Shaping a minibinder against an Accumulibacter lysozyme

The surface this binder covers, on a lysozyme from an unclassified Candidatus Accumulibacter, is mostly helical. Cysteine, isoleucine, tyrosine and methionine side chains form a largely nonpolar patch, accompanied by charged helix residues and a polar loop near the start of the chain.

The target's sequence is: MATDDQLHPNSLSVSESGLDLIKRFDRFLDAPQRQPSGQSLIGYRYVMRPADQDLIRMGEKDADLLLREALRCIEIYLNSSVRVELDQHEFDALASLVFDVGMGTFDRSDLRAMLNRGDKAGAAYALQHWVGPSSADVRPRRNAEATLFLRGHLSSE

The starting design, a helical minibinder of 64 residues, is: MTLEEILELFDEMYEFLGGPDSDSEEEKKYRIEKLDNILEYISPEYGLSEETREALKKYIEKKA

Here is the predicted structure of the unmutated complex.
Amino acid sequence: MATDDQLHPNSLSVSESGLDLIKRFDRFLDAPQRQPSGQSLIGYRYVMRPADQDLIRMGEKDADLLLREALRCIEIYLNSSVRVELDQHEFDALASLVFDVGMGTFDRSDLRAMLNRGDKAGAAYALQHWVGPSSADVRPRRNAEATLFLRGHLSSE
Amino acid sequence: MTLEEILELFDEMYEFLGGPDSDSEEEKKYRIEKLDNILEYISPEYGLSEETREALKKYIEKKA
């Protein structure tokens, strides 16, 4: 009884639309910036490690490479863990959400459970109302992500 | 992708899947089960050699 449950309907990569969305809300940092949490960030939300202590500047080219590495993890995760077929714009929206809230948080979420039972309308609502641990107002980002996620529904008319 | 690149990916994913109590035995088992599921996805998708698949299985077992 292991055949149909083992199918993975998605094999997507983040598109330029998804990258544009992520970069719109995660500003490029060319130098370390200490967060209230005590962490230091550089590039596109790259969390600096002790081995990175000599990293005082980062060019956008290197920041892009690190962002794409992080996105490869998220792509593989989504393709393996969302078991309903996604359109590209749905995938891009989810990738932006996962990048922002964290893979573990998303994996344990009601949103992922809704997706996997076929409830994309419920998932879009949950996405729009998702509040992360950030001190910043995330509503504009969640609205943009939900809009991207839903776009295919409106265009099919 | 080389075996070393995939092992680094799994290392990152193991850490990224961590929750607030990431050192508990329950959390470790959860993350290990997720990595097993991911291995089943990537093995046919990327055409992993038998040698690479076995190395990843040993890596996952070592996390237990």

Every structure and binding outcome here is a computer prediction, not a measurement. Each candidate makes one or more swaps in the baseline, the best binder so far, and is compared with it.

Begin on the binder's second helix, where Glu27 forms a salt bridge with the target's Arg108. If E27Y is made, would you call the result a stronger or weaker binder? Far weaker, by prediction. No reliable bound arrangement emerges, but tyrosine has no negative charge to offer arginine, so the lost bridge is the likely cause.

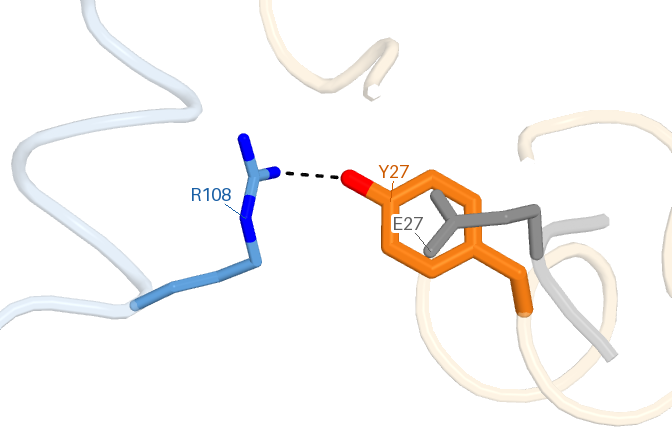
E27Y beside target Arg108, with the old side chain gray, the new one orange and the target blue. Throughout, dashed lines are the polar contacts of just the one model drawn; the discussion ignores those that don't recur across predictions.

On the binder's first helix, Phe16 rests against target Cys73 and Met103, and Leu17 against Met103; on its second, Lys34 pairs with target Asp107, close to Arg112. What is your verdict on F16D, L17M and K34H together: tighter, looser or the same? Looser, as computed, with an uncertain placement. A charge beside nonpolar residues and a lost salt bridge could each contribute.

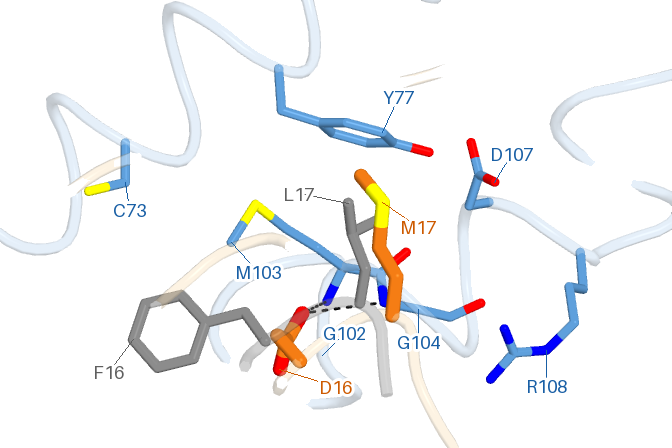
L17M and F16D, with target Cys73, Tyr77, Met103 and Asp107.

The binder's Leu9, on the first helix, lies against target Cys73 and Ile76, its Leu17 meets Met103, and its Glu45 hydrogen-bonds to target Ser11. Is the binder improved by L9A, L17F and E45M? It appears not; predicted binding worsens. The phenylalanine reaches target Tyr77, Met103 and Asp107, but alanine only grazes Cys73 and methionine finds no lasting partner. The losses may outweigh anything the ring adds.

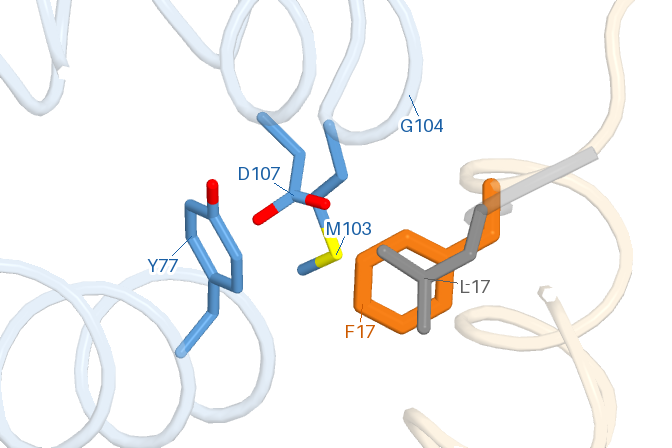
L17F among target Tyr77, Met103, Gly104 and Asp107.

Tyr41, on the binder's second helix, contacts target His8, Ile76, Asn79 and Ser80, and hydrogen-bonds to Asn79. Binder Glu12 and Leu17 touch target Cys73 and Met103 respectively. Do E12D, L17T and Y41F make a better, worse or equivalent binder? A much worse one in the model, which cannot place it with confidence. Two side chains shorten and a hydroxyl disappears, and any of these might matter.

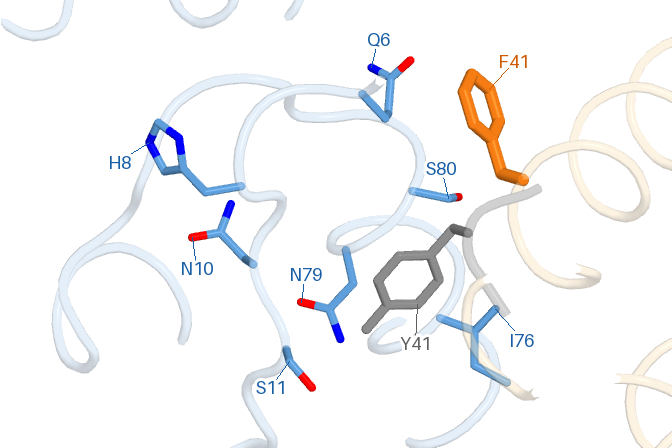
Y41F, with target His8, Ile76, Asn79 and Ser80.

One position along, the binder's Ile42 only brushes target Ile76. What is your best estimate: does I42M strengthen, weaken or preserve binding? It strengthens it, by the computed estimate. Methionine settles against Ile76, probably because its longer, flexible chain spans a gap that branched isoleucine leaves open. I42M joins the baseline.

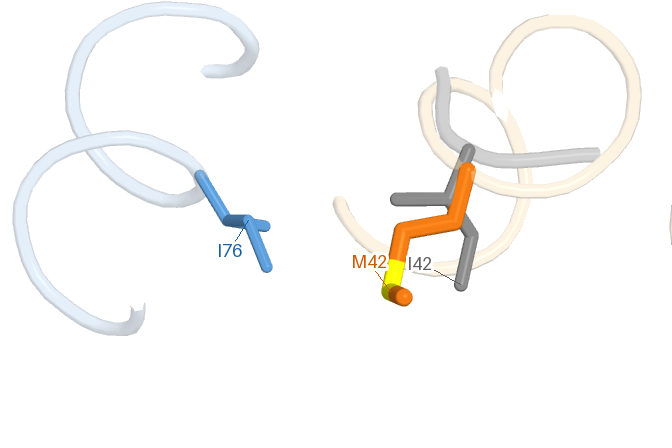
I42M beside target Ile76.

Binder Leu9 covers target Cys73 and Ile76, binder Glu40 skims target His8, and binder Tyr41 holds its bond to Asn79. Do L9I, E40D and Y41K bring a gain in affinity? No, they reduce predicted affinity. Isoleucine adds target Arg72, aspartate has no steady contact, and lysine keeps only Ser80 of tyrosine's partners while approaching the target's positive Arg83. Binder Leu17 also loses contacts. Lost packing and charge repulsion are plausible causes.

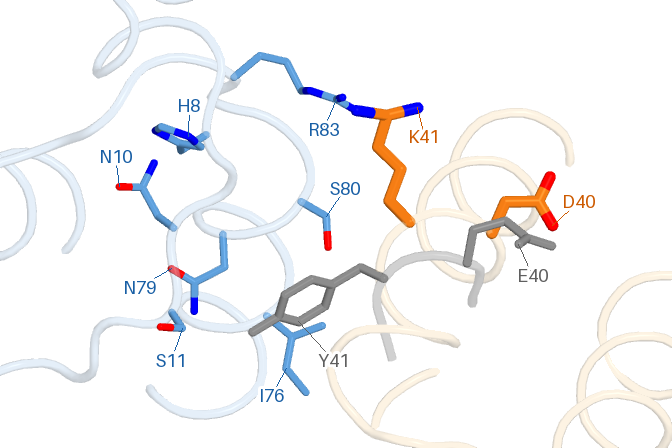
Y41K and E40D, with target His8, Asn79, Ser80 and Arg83.

Consider three neighbors on the binder: Glu40 near target His8, Tyr41 between the target's loop and helix, and Met42 on target Ile76. With E40S, Y41Q and M42K, is the binder stronger or weaker? The prediction is far weaker, without a trustworthy structure. Polar side chains replace two that cover Ile76, which may leave it poorly matched.

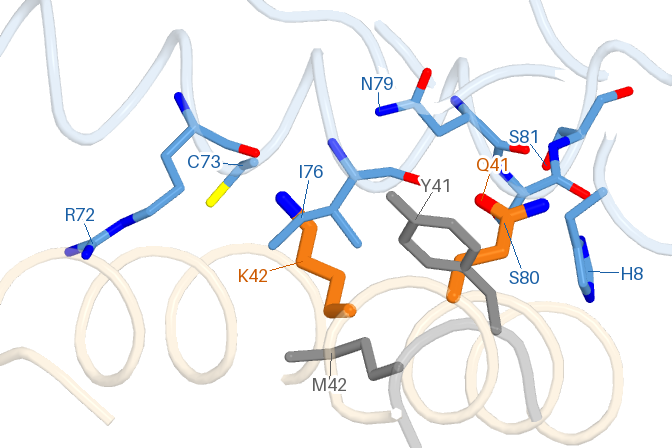
Y41Q and M42K laid onto the baseline's pose, with target His8, Ile76, Asn79 and Ser80.

On the same binder helix, Tyr30 hydrogen-bonds to target Asp107 and leans on Arg108, while Ile38 lightly touches target Ile76 and Ser80, both partners of binder Tyr41. Is binding tighter, looser or unchanged with Y30F, I38V and Y41L? Much looser, as modelled, and the arrangement is unresolved. All three side chains shrink and two hydroxyls go, so both packing and hydrogen bonding may suffer.

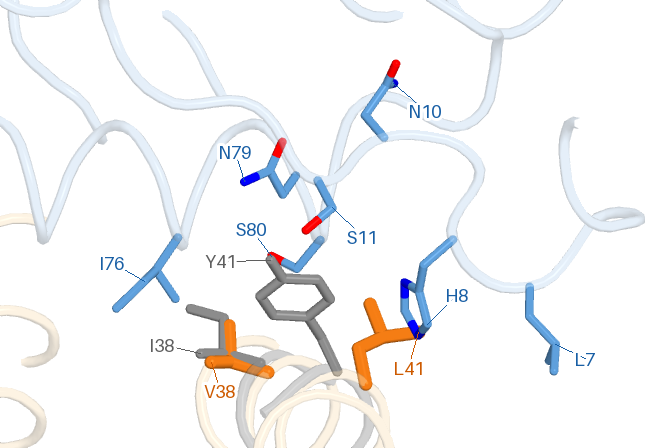
Y41L and I38V overlaid on the baseline's pose, with target His8, Ile76, Asn79 and Ser80.

Return to binder Leu9, on target Cys73 and Ile76. Does L9R improve the binder? It appears not; predicted binding worsens sharply. Arginine forms a salt bridge with target Glu69 but sits near the like charge of Arg72, and the binder shifts. The new bridge apparently cannot repay the lost nonpolar contact.

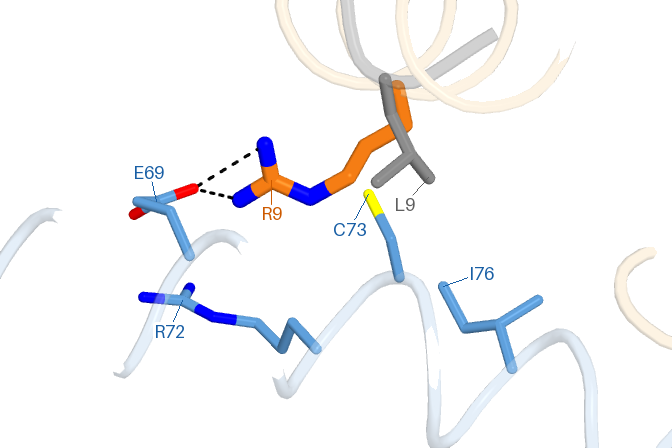
L9R, with target Glu69, Arg72, Cys73 and Ile76.

Suppose that same leucine, against Cys73 and Ile76, becomes its isomer. How would you evaluate L9I alone: better, worse or equivalent? A worse binder, by prediction. Isoleucine keeps both target partners and adds Arg72, so the contacts do not explain the result. Its branching near the backbone may suit this helix less well.

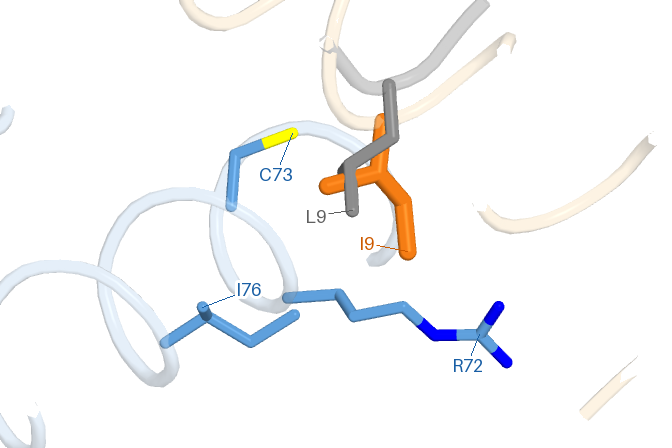
L9I, with target Arg72, Cys73 and Ile76.

Binder Leu9 shares target Cys73 with binder Met13, which also meets Met103, and binder Glu27 pairs with target Arg108. Would you estimate that L9F, M13L and E27R strengthen, weaken or preserve binding? They weaken it greatly, by the model's estimate. Phenylalanine contacts target Cys73, Ile76 and Met103, but the new leucine merely grazes Tyr77, and binder Phe16 and Leu17 lose contacts. Arginine now faces Arg108, so repulsion probably compounds the disturbed packing.

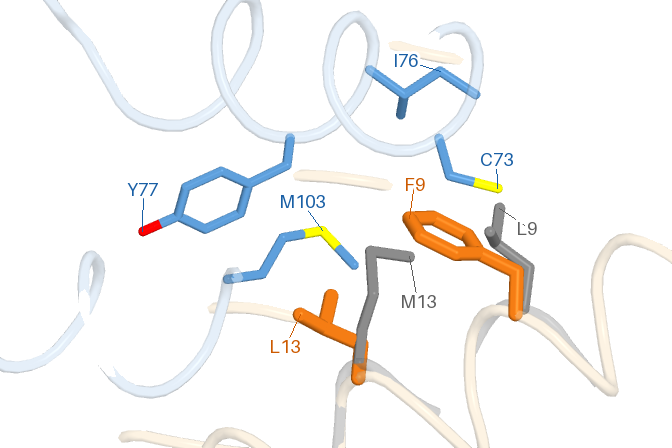
L9F and M13L, the old binder laid onto the new pose, with target Cys73, Ile76, Tyr77 and Met103.

In the baseline, binder Leu17 lies against target Met103 and Asp107, with a backbone hydrogen bond to Arg108. Is L17Y a gain-of-affinity swap? No, computed affinity falls. Tyrosine retains Asp107 and the backbone bond but trades Met103 for target Tyr77. Binder Met13 also gains Tyr77, while binder Phe16 leaves Cys73. The larger ring seems to rearrange the local packing unfavorably.

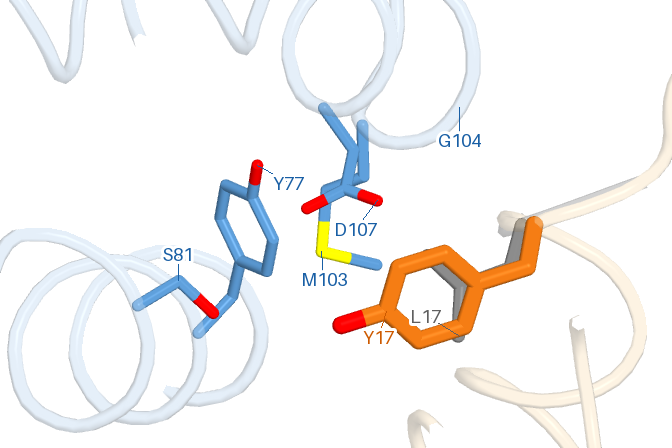
L17Y, with target Tyr77, Met103 and Asp107.

Recall that binder Tyr30 hydrogen-bonds to target Asp107 and rests on Arg108. Would Y30W give a stronger or weaker binder? Weaker, the model predicts. Tryptophan touches both residues but makes no hydrogen bond, suggesting that tyrosine's well-placed hydroxyl is worth more here than a broader ring.

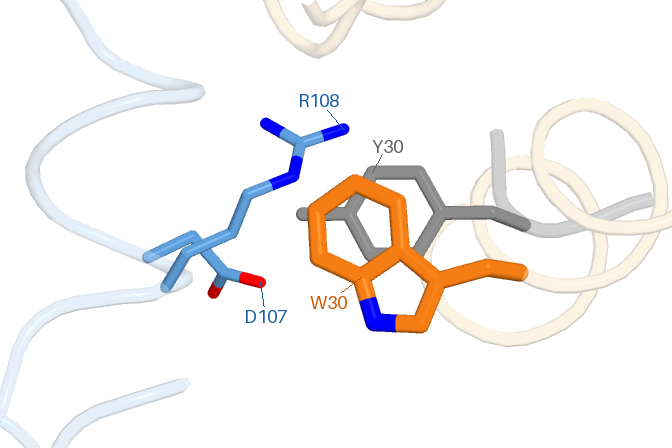
Y30W beside target Asp107 and Arg108.

Binder Phe16 contacts target Cys73 and Met103, and its backbone hydrogen-bonds to that of target Gly104. Your verdict on F16Q: tighter, looser or the same? Far tighter, as predicted. Glutamine keeps Met103 and the backbone bond and gives up Cys73, so contacts alone do not account for the gain. Perhaps a slimmer, neutral side chain lets the helix seat more comfortably. The baseline now carries F16Q and I42M.

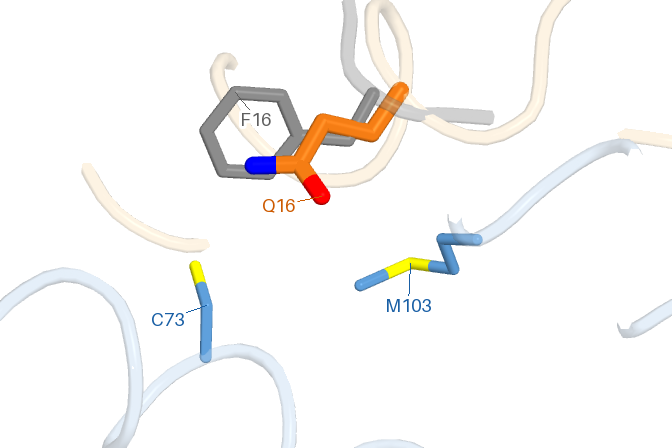
F16Q beside target Cys73 and Met103.

Along the binder's first helix, Glu12 now pairs with target Arg49 and touches Cys73, Met13 meets target Cys73, Ile76 and Met103, and Gln16 holds target Met103 and Gly104. Is the binder improved by E12R, M13P and Q16I? It appears not; predicted binding is far worse, with no dependable structure. Proline tends to break helices and the reversed charge could repel Arg49, though the effects cannot be separated.

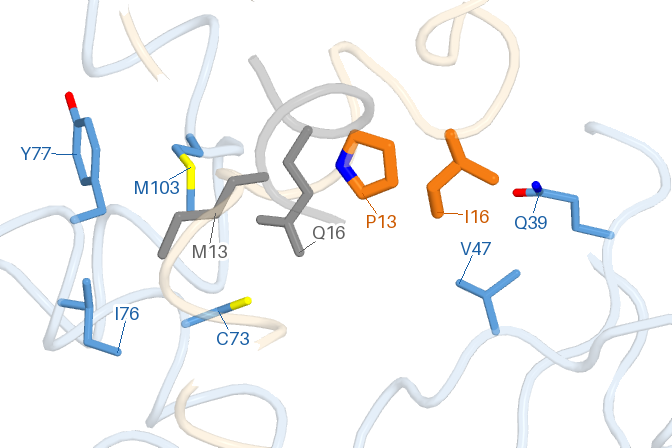
M13P and Q16I laid onto the baseline's pose, with target Cys73, Ile76, Tyr77 and Met103.

The binder's Asn37, on the second helix, hydrogen-bonds to target His8, Arg83 and the backbone of Ser80. Its Ile38 brushes target Ile76 and Ser80, and its Glu27 bridges to Arg108. Is a candidate with E27F, N37A and I38Q better, worse or equivalent? Much worse, by computation, and its position on the target is uncertain. Removing the salt bridge along with asparagine's hydrogen bonds is a likely reason.

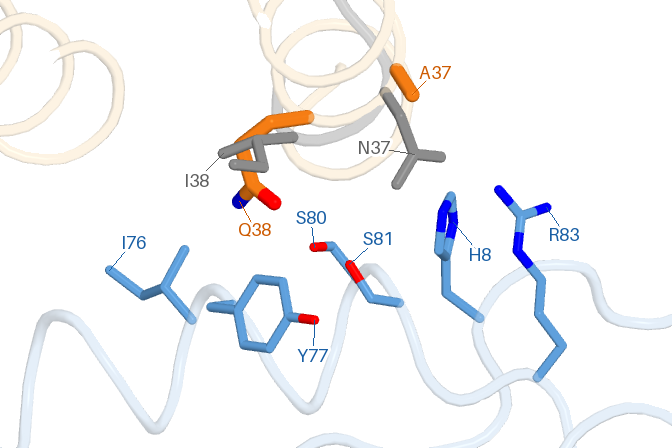
N37A and I38Q overlaid on the baseline's pose, with target His8, Ile76, Ser80 and Arg83.

Take binder Leu9 on the nonpolar patch, binder Lys34 paired with target Asp107, and binder Glu40 at the edge of target His8. Do you expect L9Y, K34Q and E40Q to strengthen, weaken or preserve binding? They weaken it severely, by this prediction. Without a credible complex to inspect, we can only infer that tyrosine may crowd the patch while neutral glutamine forfeits the pairing with Asp107.

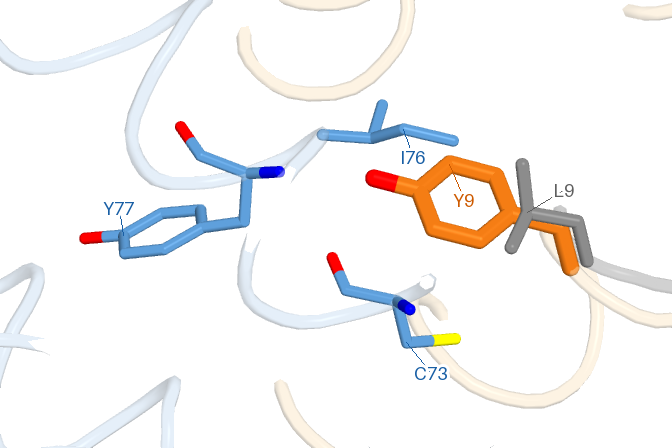
L9Y laid onto the baseline's pose, with target Cys73, Ile76 and Tyr77.

Binder Tyr41 still spans target His8, Ile76, Asn79 and Ser80. Does Y41V alone raise affinity? No, it lowers predicted affinity. Valine touches only target Pro9 and Ser80, and binder Asn37 loses its bonds to His8 and Ser80, although binder Lys34 gains one to target Ser81. The tyrosine seems both to fill this space and to help position its neighbor.

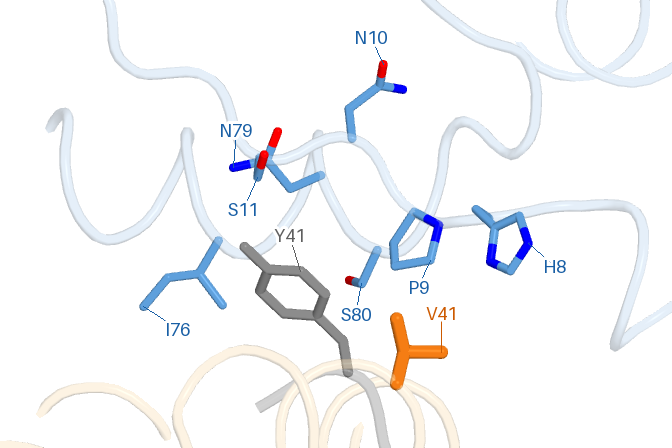
Y41V, with target His8, Pro9, Ile76, Asn79 and Ser80.

Binder Leu9 sits against target Cys73 and Ile76, whereas Pro44 on the binder's second helix and Ala55 on its third have no consistent target contact. With L9M, P44K and A55K, would you call the binder stronger or weaker? Stronger, by prediction, and all three swaps enter the baseline. Methionine keeps both partners and adds target Arg72, the new Lys44 hydrogen-bonds to the backbone of target Asp4, and Lys55 remains without a partner. Flexible packing, the new bond or removing a helical proline might each help. Isoleucine also reaches Arg72 and fares worse, so that contact alone is an unlikely explanation.

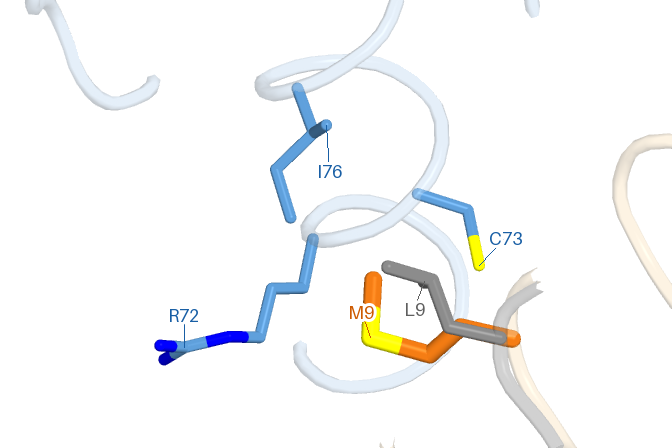
L9M, with target Arg72, Cys73 and Ile76.

The best design overall combines L9M, F16Q, I42M, P44K and A55K. It is predicted to bind far better than the start, with a confidently modelled interface.

Its sequence is: MTLEEILEMFDEMYEQLGGPDSDSEEEKKYRIEKLDNILEYMSKEYGLSEETREKLKKYIEKKA

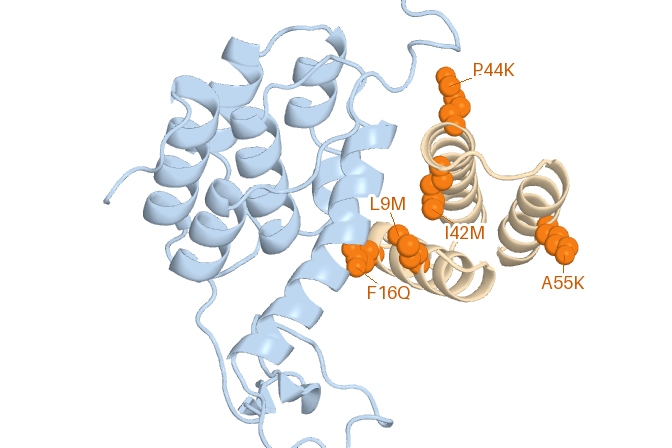
The whole final complex, with the target pale blue, the binder pale orange and the side chains that differ from the start as orange spheres.

So what does this target want from a binder? Over its patch of Cys73, Ile76, Tyr77 and Met103, the predictions favor nonpolar side chains without rings: methionine at binder positions 9, 13 and 42, and leucine at 17. The benefit of Met42 is seen in isolation, while Met9 arrives with other swaps. At binder position 16, beside target Met103 and Gly104, they strongly prefer glutamine to phenylalanine.

Around that patch, they favor matched polar partners. Binder Glu27 offers an acid to target Arg108, while binder Tyr30 and Lys34 offer a hydroxyl and a positive charge to target Asp107. Binder Tyr41 supplies a ring across target His8, Ile76 and Ser80 and a hydrogen bond to Asn79, and binder Asn37, Lys44 and Glu45 hydrogen-bond to the target's loop. The single swaps argue against arginine or isoleucine at binder position 9, tyrosine at 17 or 27, tryptophan at 30 and valine at 41. The combined swaps suggest, less firmly, avoiding proline within the first helix and new positive charges facing the target's Arg108 or Arg83.